Side chain choices in a minibinder against a Pseudomonas SCP2 domain-containing protein

This site on an SCP2 domain-containing protein from Pseudomonas mixes tryptophans, small polar residues and charges of both signs. A binder, here an 85-residue helical one, has to cover greasy surface without stranding polar groups away from water.

Target sequence: MEIQISGQYGDPQADDIFWPMQKKLNDYFKKYIVGEYFKSITKIAIVFRVSGKIWDFKSQGVENLRYSKKTKTLTADLVFSQSQWLNADLNELSEMIAQGTLQCFELMIKKTEKLGELIQKESLLSDIEKTISEFMH

Starting binder: MSEEVRNIVRRVKKHGDAENLVFSVQSARPEEFPVFKEAAVELWKEVFGSRDEEKIREIESLARRSREEGNEKALRKLYNILKAA

Here is the predicted structure of the unmutated complex.
Amino acid sequence: MEIQISGQYGDPQADDIFWPMQKKLNDYFKKYIVGEYFKSITKIAIVFRVSGKIWDFKSQGVENLRYSKKTKTLTADLVFSQSQWLNADLNELSEMIAQGTLQCFELMIKKTEKLGELIQKESLLSDIEKTISEFMH
Amino acid sequence: MSEEVRNIVRRVKKHGDAENLVFSVQSARPEEFPVFKEAAVELWKEVFGSRDEEKIREIESLARRSREEGNEKALRKLYNILKAA
Repeated sequence: MEIQISGQYGDPQADDIFWPMQKKLNDYFKKYIVGEYFKSITKIAIVFRVSGKIWDFKSQGVENLRYSKKTKTLTADLVFSQSQWLNADLNELSEMIAQGTLQCFELMIKKTEKLGELIQKESLLSDIEKTISEFMH
Repeated sequence: MSEEVRNIVRRVKKHGDAENLVFSVQSARPEEFPVFKEAAVELWKEVFGSRDEEKIREIESLARRSREEGNEKALRKLYNILKAA
């Protein structure tokens, strides 16, 4: 099973703040989210979108949860408003990213249960908890 | 070239992160896509020192086609072109 966390910000300030955290989280997910959790889903993608000087997405949180049966890919957007990150310290930002990512998985678990795709829920929850614990440590 | 395109290209070169750009192109919202497409073209131009119009058109076509559901071939081709950066 493959996982991808991606994002392009176009704003140097947002890049300096988010890229290290995005990379850290992605590396831990690739280490721990390696099980066979689903009947046919082979990829999970979370796309970070950061509002700031260049972009204004007018929202925050998880949105646009979508499943492609053709590509076997489940995708969600995680949107950060400018007010969330601009004055956040490192701990606040880490918590914000972790909580937003957990919300993505909460919705993905619900959707995959509804679709009949989720076959190893406890293993998935355990691997997510392990990843978030390492990211926050 | 716009400031945001220049910043994306600089970041991809700094981090060696062409994969992130390719997935950003694939997942781009309508307002993001022109910027990410241009960034892919400009990244290629800077790395190879070239303005080959046929290759530019190919990159733009692959960027558009990578967004089509199930077109993993286009996505993989775009990545292979840009990972050399």

All structures and outcomes here are computed predictions, untested by experiment. Each step modifies the current lead, and substitutions are carried forward only where I say so.

The first step combines I8V and G70S. Binder Ile8, in helix 1, rests on target Gly10, while loop residue Gly70 grazes target Lys70 and Thr71. Against the start, the variant wins on predicted affinity and becomes the current lead. Val8 and Ser70 touch little, but binder Glu4 gains target Trp55, and Asn7 hydrogen bonds to the target's Tyr9 backbone. Helix 1 may settle better, though this step cannot separate the substitutions.

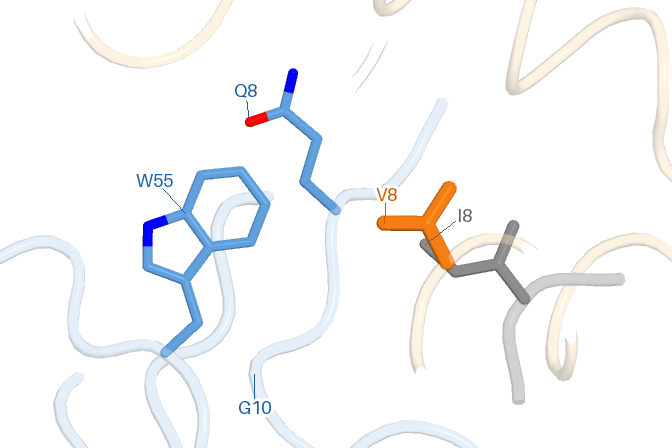
I8V near target Gln8, Gly10 and Trp55, with the old side chain gray, the new one orange and target residues blue. In every panel, a dashed line is a polar contact in that particular model; only those that persist from model to model count as bonds in the text.

V8I acts alone on the valine that skims target Trp55. Carrying it, the binder is predicted to interact more weakly than the current lead. Ile8 regains target Gly10, but those Glu4 and Asn7 contacts disappear, which may be why valine suits this background.

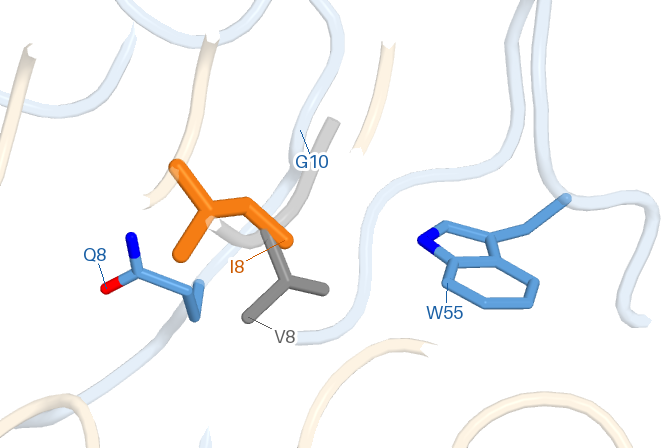
V8I beside target Gln8, Gly10 and Trp55.

E32R replaces a helix 3 glutamate that forms a salt bridge with target Arg49 and leans on Trp55. Predicted affinity falls sharply, and no reliable bound arrangement emerges. Facing one arginine with another probably turns attraction into repulsion.

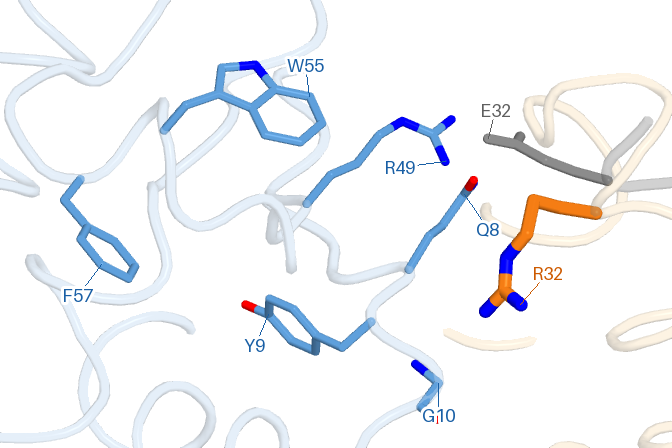
E32R with target Arg49, Trp55 and Phe57.

S24D changes a helix 2 serine lying against target Gln8. The variant loses heavily on predicted affinity and cannot be placed with confidence. There may be too little room or water here for a carboxylate.

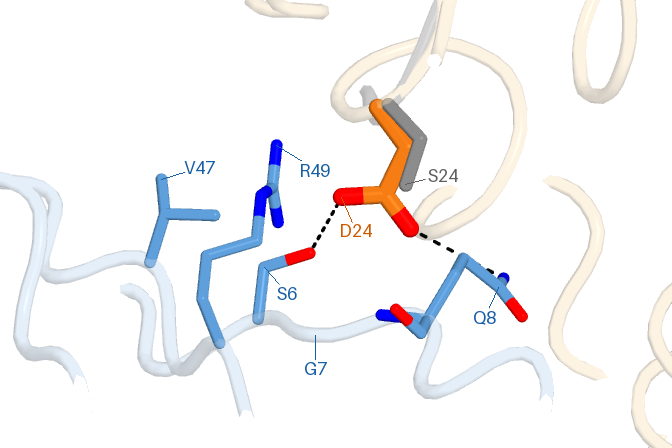
S24D near target Ser6, Gly7 and Gln8.

Next come R29D and E69Q. The binder's loop residue Arg29 lies along target Arg49 and forms salt bridges with Glu63 and Asp77, while Glu69 in helix 4 hydrogen bonds to target Ser68. The modelled interaction is far weaker, and its geometry is uncertain. Aspartate would plausibly repel the target's acids, but E69Q may contribute.

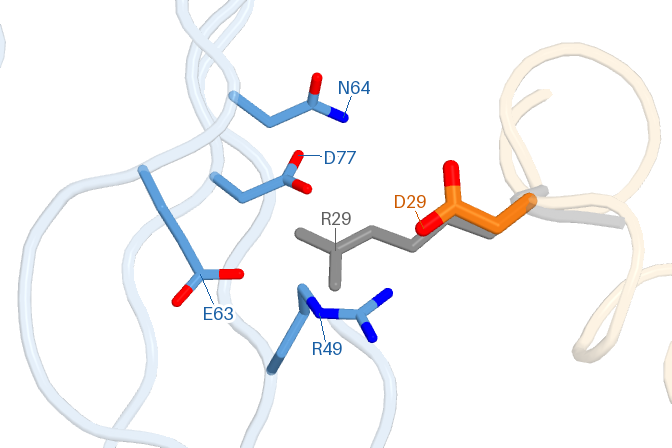
R29D, laid onto the earlier design's pose, near target Arg49, Glu63 and Asp77.

N20L and S27Q both alter helix 2. Asn20 touches target Ser6 and hydrogen bonds to the Gly7 backbone, while Ser27 brushes target Gln8, Val47 and Arg66. Expected affinity drops steeply, leaving no dependable complex. Leucine's side chain cannot make that hydrogen bond and glutamine may crowd the target's strands, so either could be responsible.

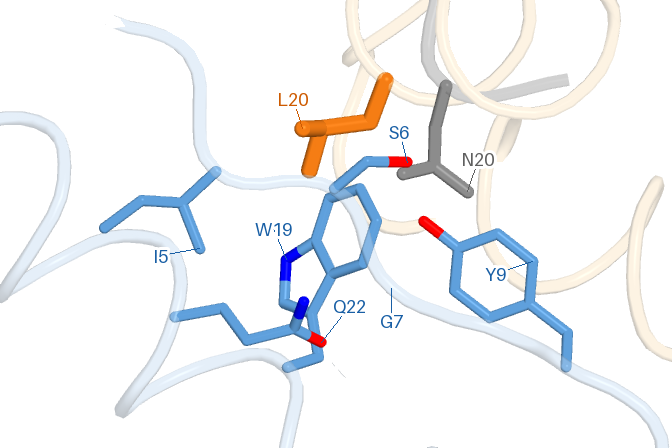
N20L among target Ser6, Gly7, Trp19 and Gln22.

H15R replaces a helix 1 histidine that hydrogen bonds to target Asp15 and contacts Trp19. Against the current lead, it loses badly on computed affinity, with no trustworthy placement. Although arginine could pair with aspartate, the compact ring probably fits better.

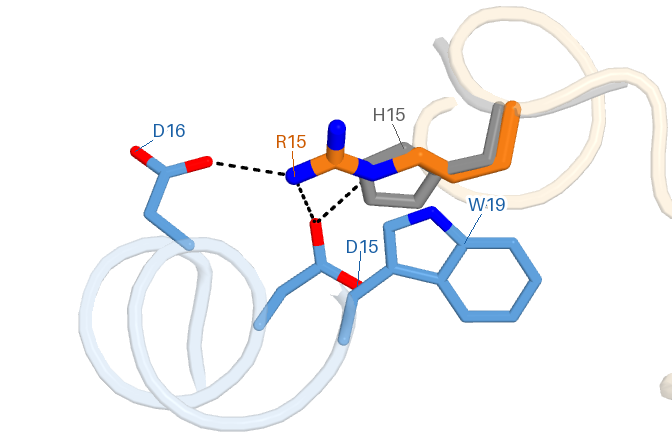
H15R with target Asp15, Asp16 and Trp19.

R11H sits one turn earlier, where the binder's arginine forms a salt bridge with target Asp15, touches Tyr9 and hydrogen bonds to the Gly7 backbone. The predicted interaction is far stronger, and R11H is kept. His11 retains target Tyr9, hydrogen bonds to Asp15 and adds Trp19, while binder Asp17 gains a hydrogen bond to that tryptophan. A snug ring here seems worth more than a flexible salt bridge.

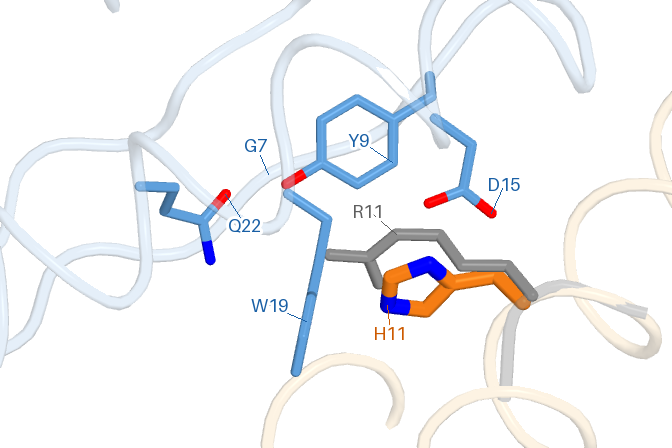
R11H among target Tyr9, Asp15 and Trp19.

F23T and S70T change a helix 2 ring resting on target Gln4 and a serine just reaching target Lys70 and Thr71. Predicted affinity falls a long way. The threonines meet target Ser6 and Lys70 respectively, but binder Asn7, His11 and His15 lose hydrogen bonds. Removing the ring may shift the binder, though neither substitution is isolated.

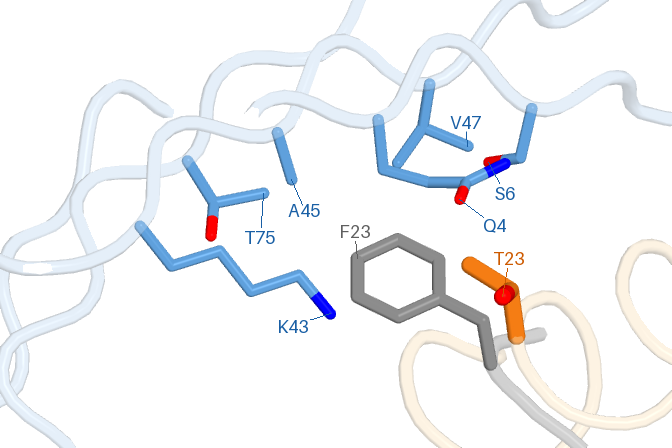
F23T near target Gln4, Ser6 and Ala45.

F23L swaps the same ring over target Gln4 for leucine. The variant loses on predicted affinity. Leu23 reaches target Gln4 and Ser6, but binder Ser24 lets go of target Gln8. A broad aromatic face may position helix 2 better.

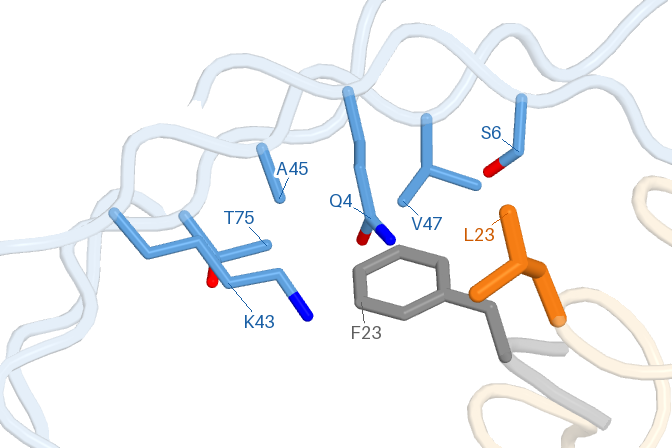
F23L near target Gln4, Ser6 and Ala45.

E3M and F36W alter helix 1's Glu3, which grazes target Ile54, and helix 3's Phe36, which contacts target Gln8 and Trp55. The computed interaction is much weaker than the current lead's. Met3 finds no steady partner, Trp36 keeps the same neighbours, and binder Asp17 loses its hydrogen bond to target Trp19. The larger ring might displace the binder, but the blame could be shared.

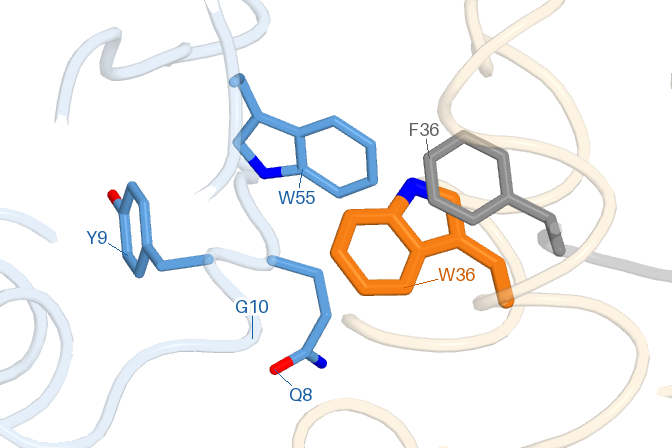
F36W beside target Gln8 and Trp55.

E19L and S24Q change helix 2, where Glu19 skims target Gln4 and Ser24 now hydrogen bonds to target Gln8. Predicted affinity plunges, and no convincing complex forms. Together with S24D, this suggests little space at position 24, although E19L clouds the comparison.

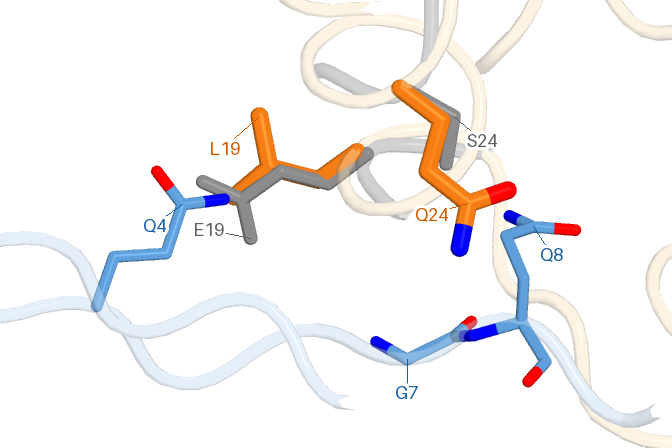
S24Q and E19L, laid onto the earlier design's pose, with target Gln4, Gly7 and Gln8.

V12M changes a helix 1 residue with no lasting target contact. It loses on modelled affinity. Met12 also stays clear, while binder Glu19 gains target Gln4 and a salt bridge to Lys30, and binder Asn20 gains target Ser6. These contacts do not explain the loss.

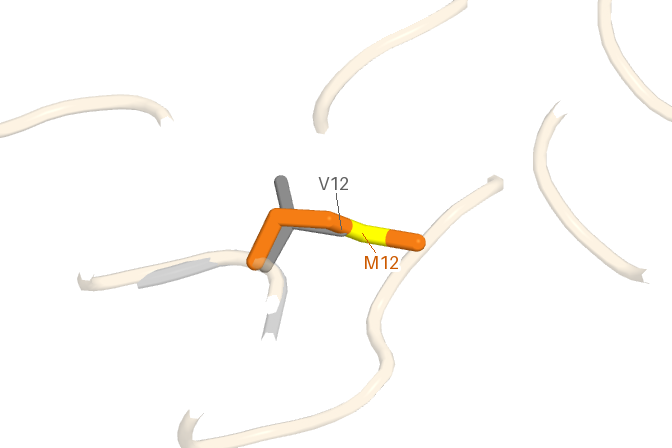
V12M, with no target residue close enough to draw.

E3M is then paired with D17N. Binder Glu3 brushes target Ile54, and loop residue Asp17 hydrogen bonds to target Trp19. The predicted interaction is weaker. Met3 has no stable contact, and Asn17 touches the tryptophan without the bond. An amide may be a poorer acceptor for the indole NH, though E3M could also matter.

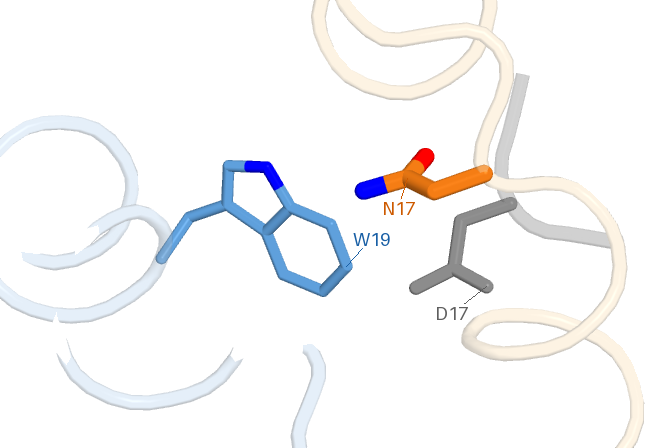
D17N beside target Trp19.

E3F and E4K replace helix 1 glutamates, the first glancing off target Ile54 and the second lying on Trp55. Expected affinity falls greatly. Phe3 engages nothing consistently, and Lys4 only skims target Gly10. Lost packing or the altered charge could account for it.

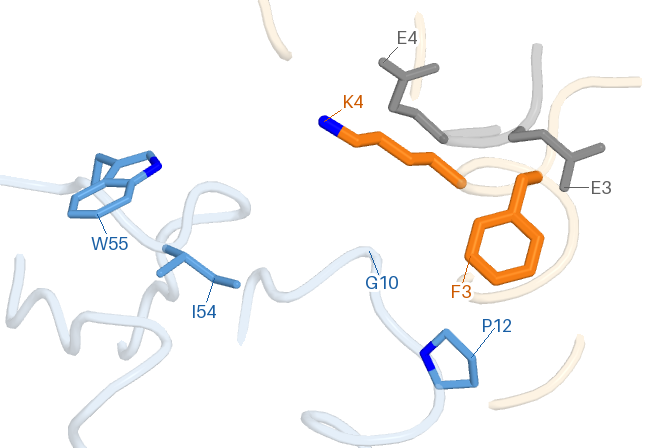
E4K and E3F near target Gly10, Ile54 and Trp55.

V35L lengthens a helix 3 side chain set against target Trp55. It loses by a wide margin on predicted affinity. Leu35 still meets the tryptophan, but binder Ser24 parts from target Gln8, suggesting that the extra bulk props the surfaces apart.

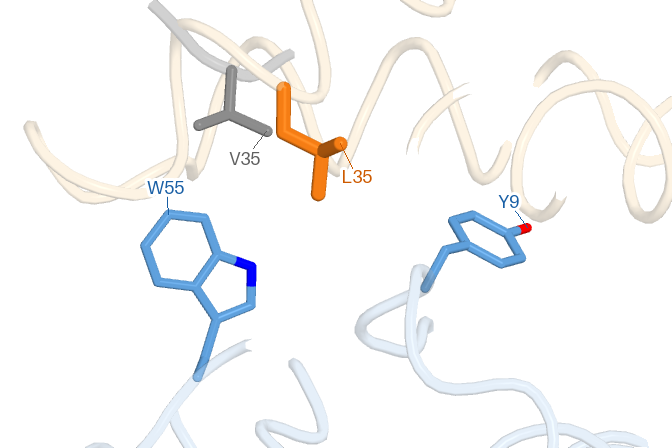
V35L with target Tyr9 and Trp55.

V8I and S27V alter light contacts: Val8 with target Gln8 and Trp55, and Ser27 with target Val47, Arg49 and Arg66. Carrying both, the binder has a stronger predicted interaction, and both are kept. Ile8 nestles against target Gln8 and Gly10, while Val27 meets target Val47 and hydrogen bonds through its backbone to Arg49. Since V8I alone lost earlier, hydrophobic packing by Val27 is the likelier cause, but that comparison predates R11H.

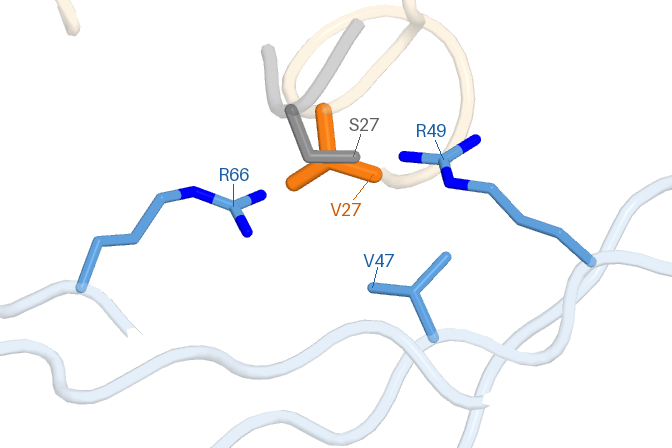
S27V beside target Val47, Arg49 and Arg66.

That variant is the best overall and is predicted to bind far better than the start. It carries R11H, S27V and G70S, with position 8 back at isoleucine.

Final binder: MSEEVRNIVRHVKKHGDAENLVFSVQVARPEEFPVFKEAAVELWKEVFGSRDEEKIREIESLARRSREESNEKALRKLYNILKAA

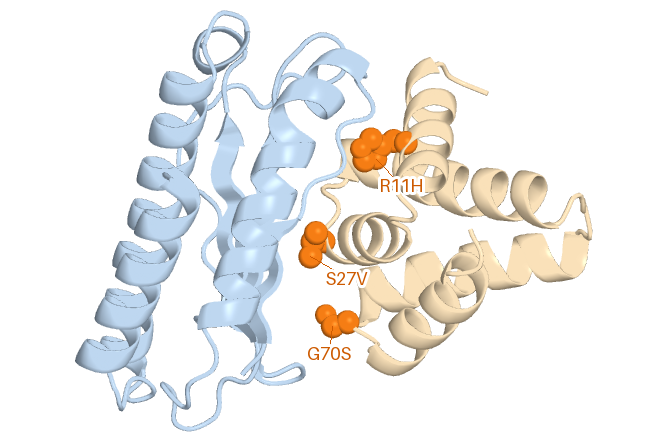
The final complex, with the target pale blue, the binder pale orange and side chains that differ from the start as orange spheres.

For this target, the predictions favor histidines at binder positions 11 and 15, against target Asp15 and Trp19. Along the target's strands they favor an aromatic Phe23 and a small Ser24, probably with a hydrogen-bonding Asn20 and a compact hydrophobic Val27. Charges do best when complementary, with binder Glu32 facing target Arg49 and, less certainly, binder Arg29 facing target Glu63 and Asp77. Target Trp55 suits the binder's small Val35, while the choice at position 8 may depend on the background. The predictions argue against reversing those charges, adding bulk at 24, 35 or possibly 36, and placing larger hydrophobic side chains at 3 or 12, where they find no steady partner on the target.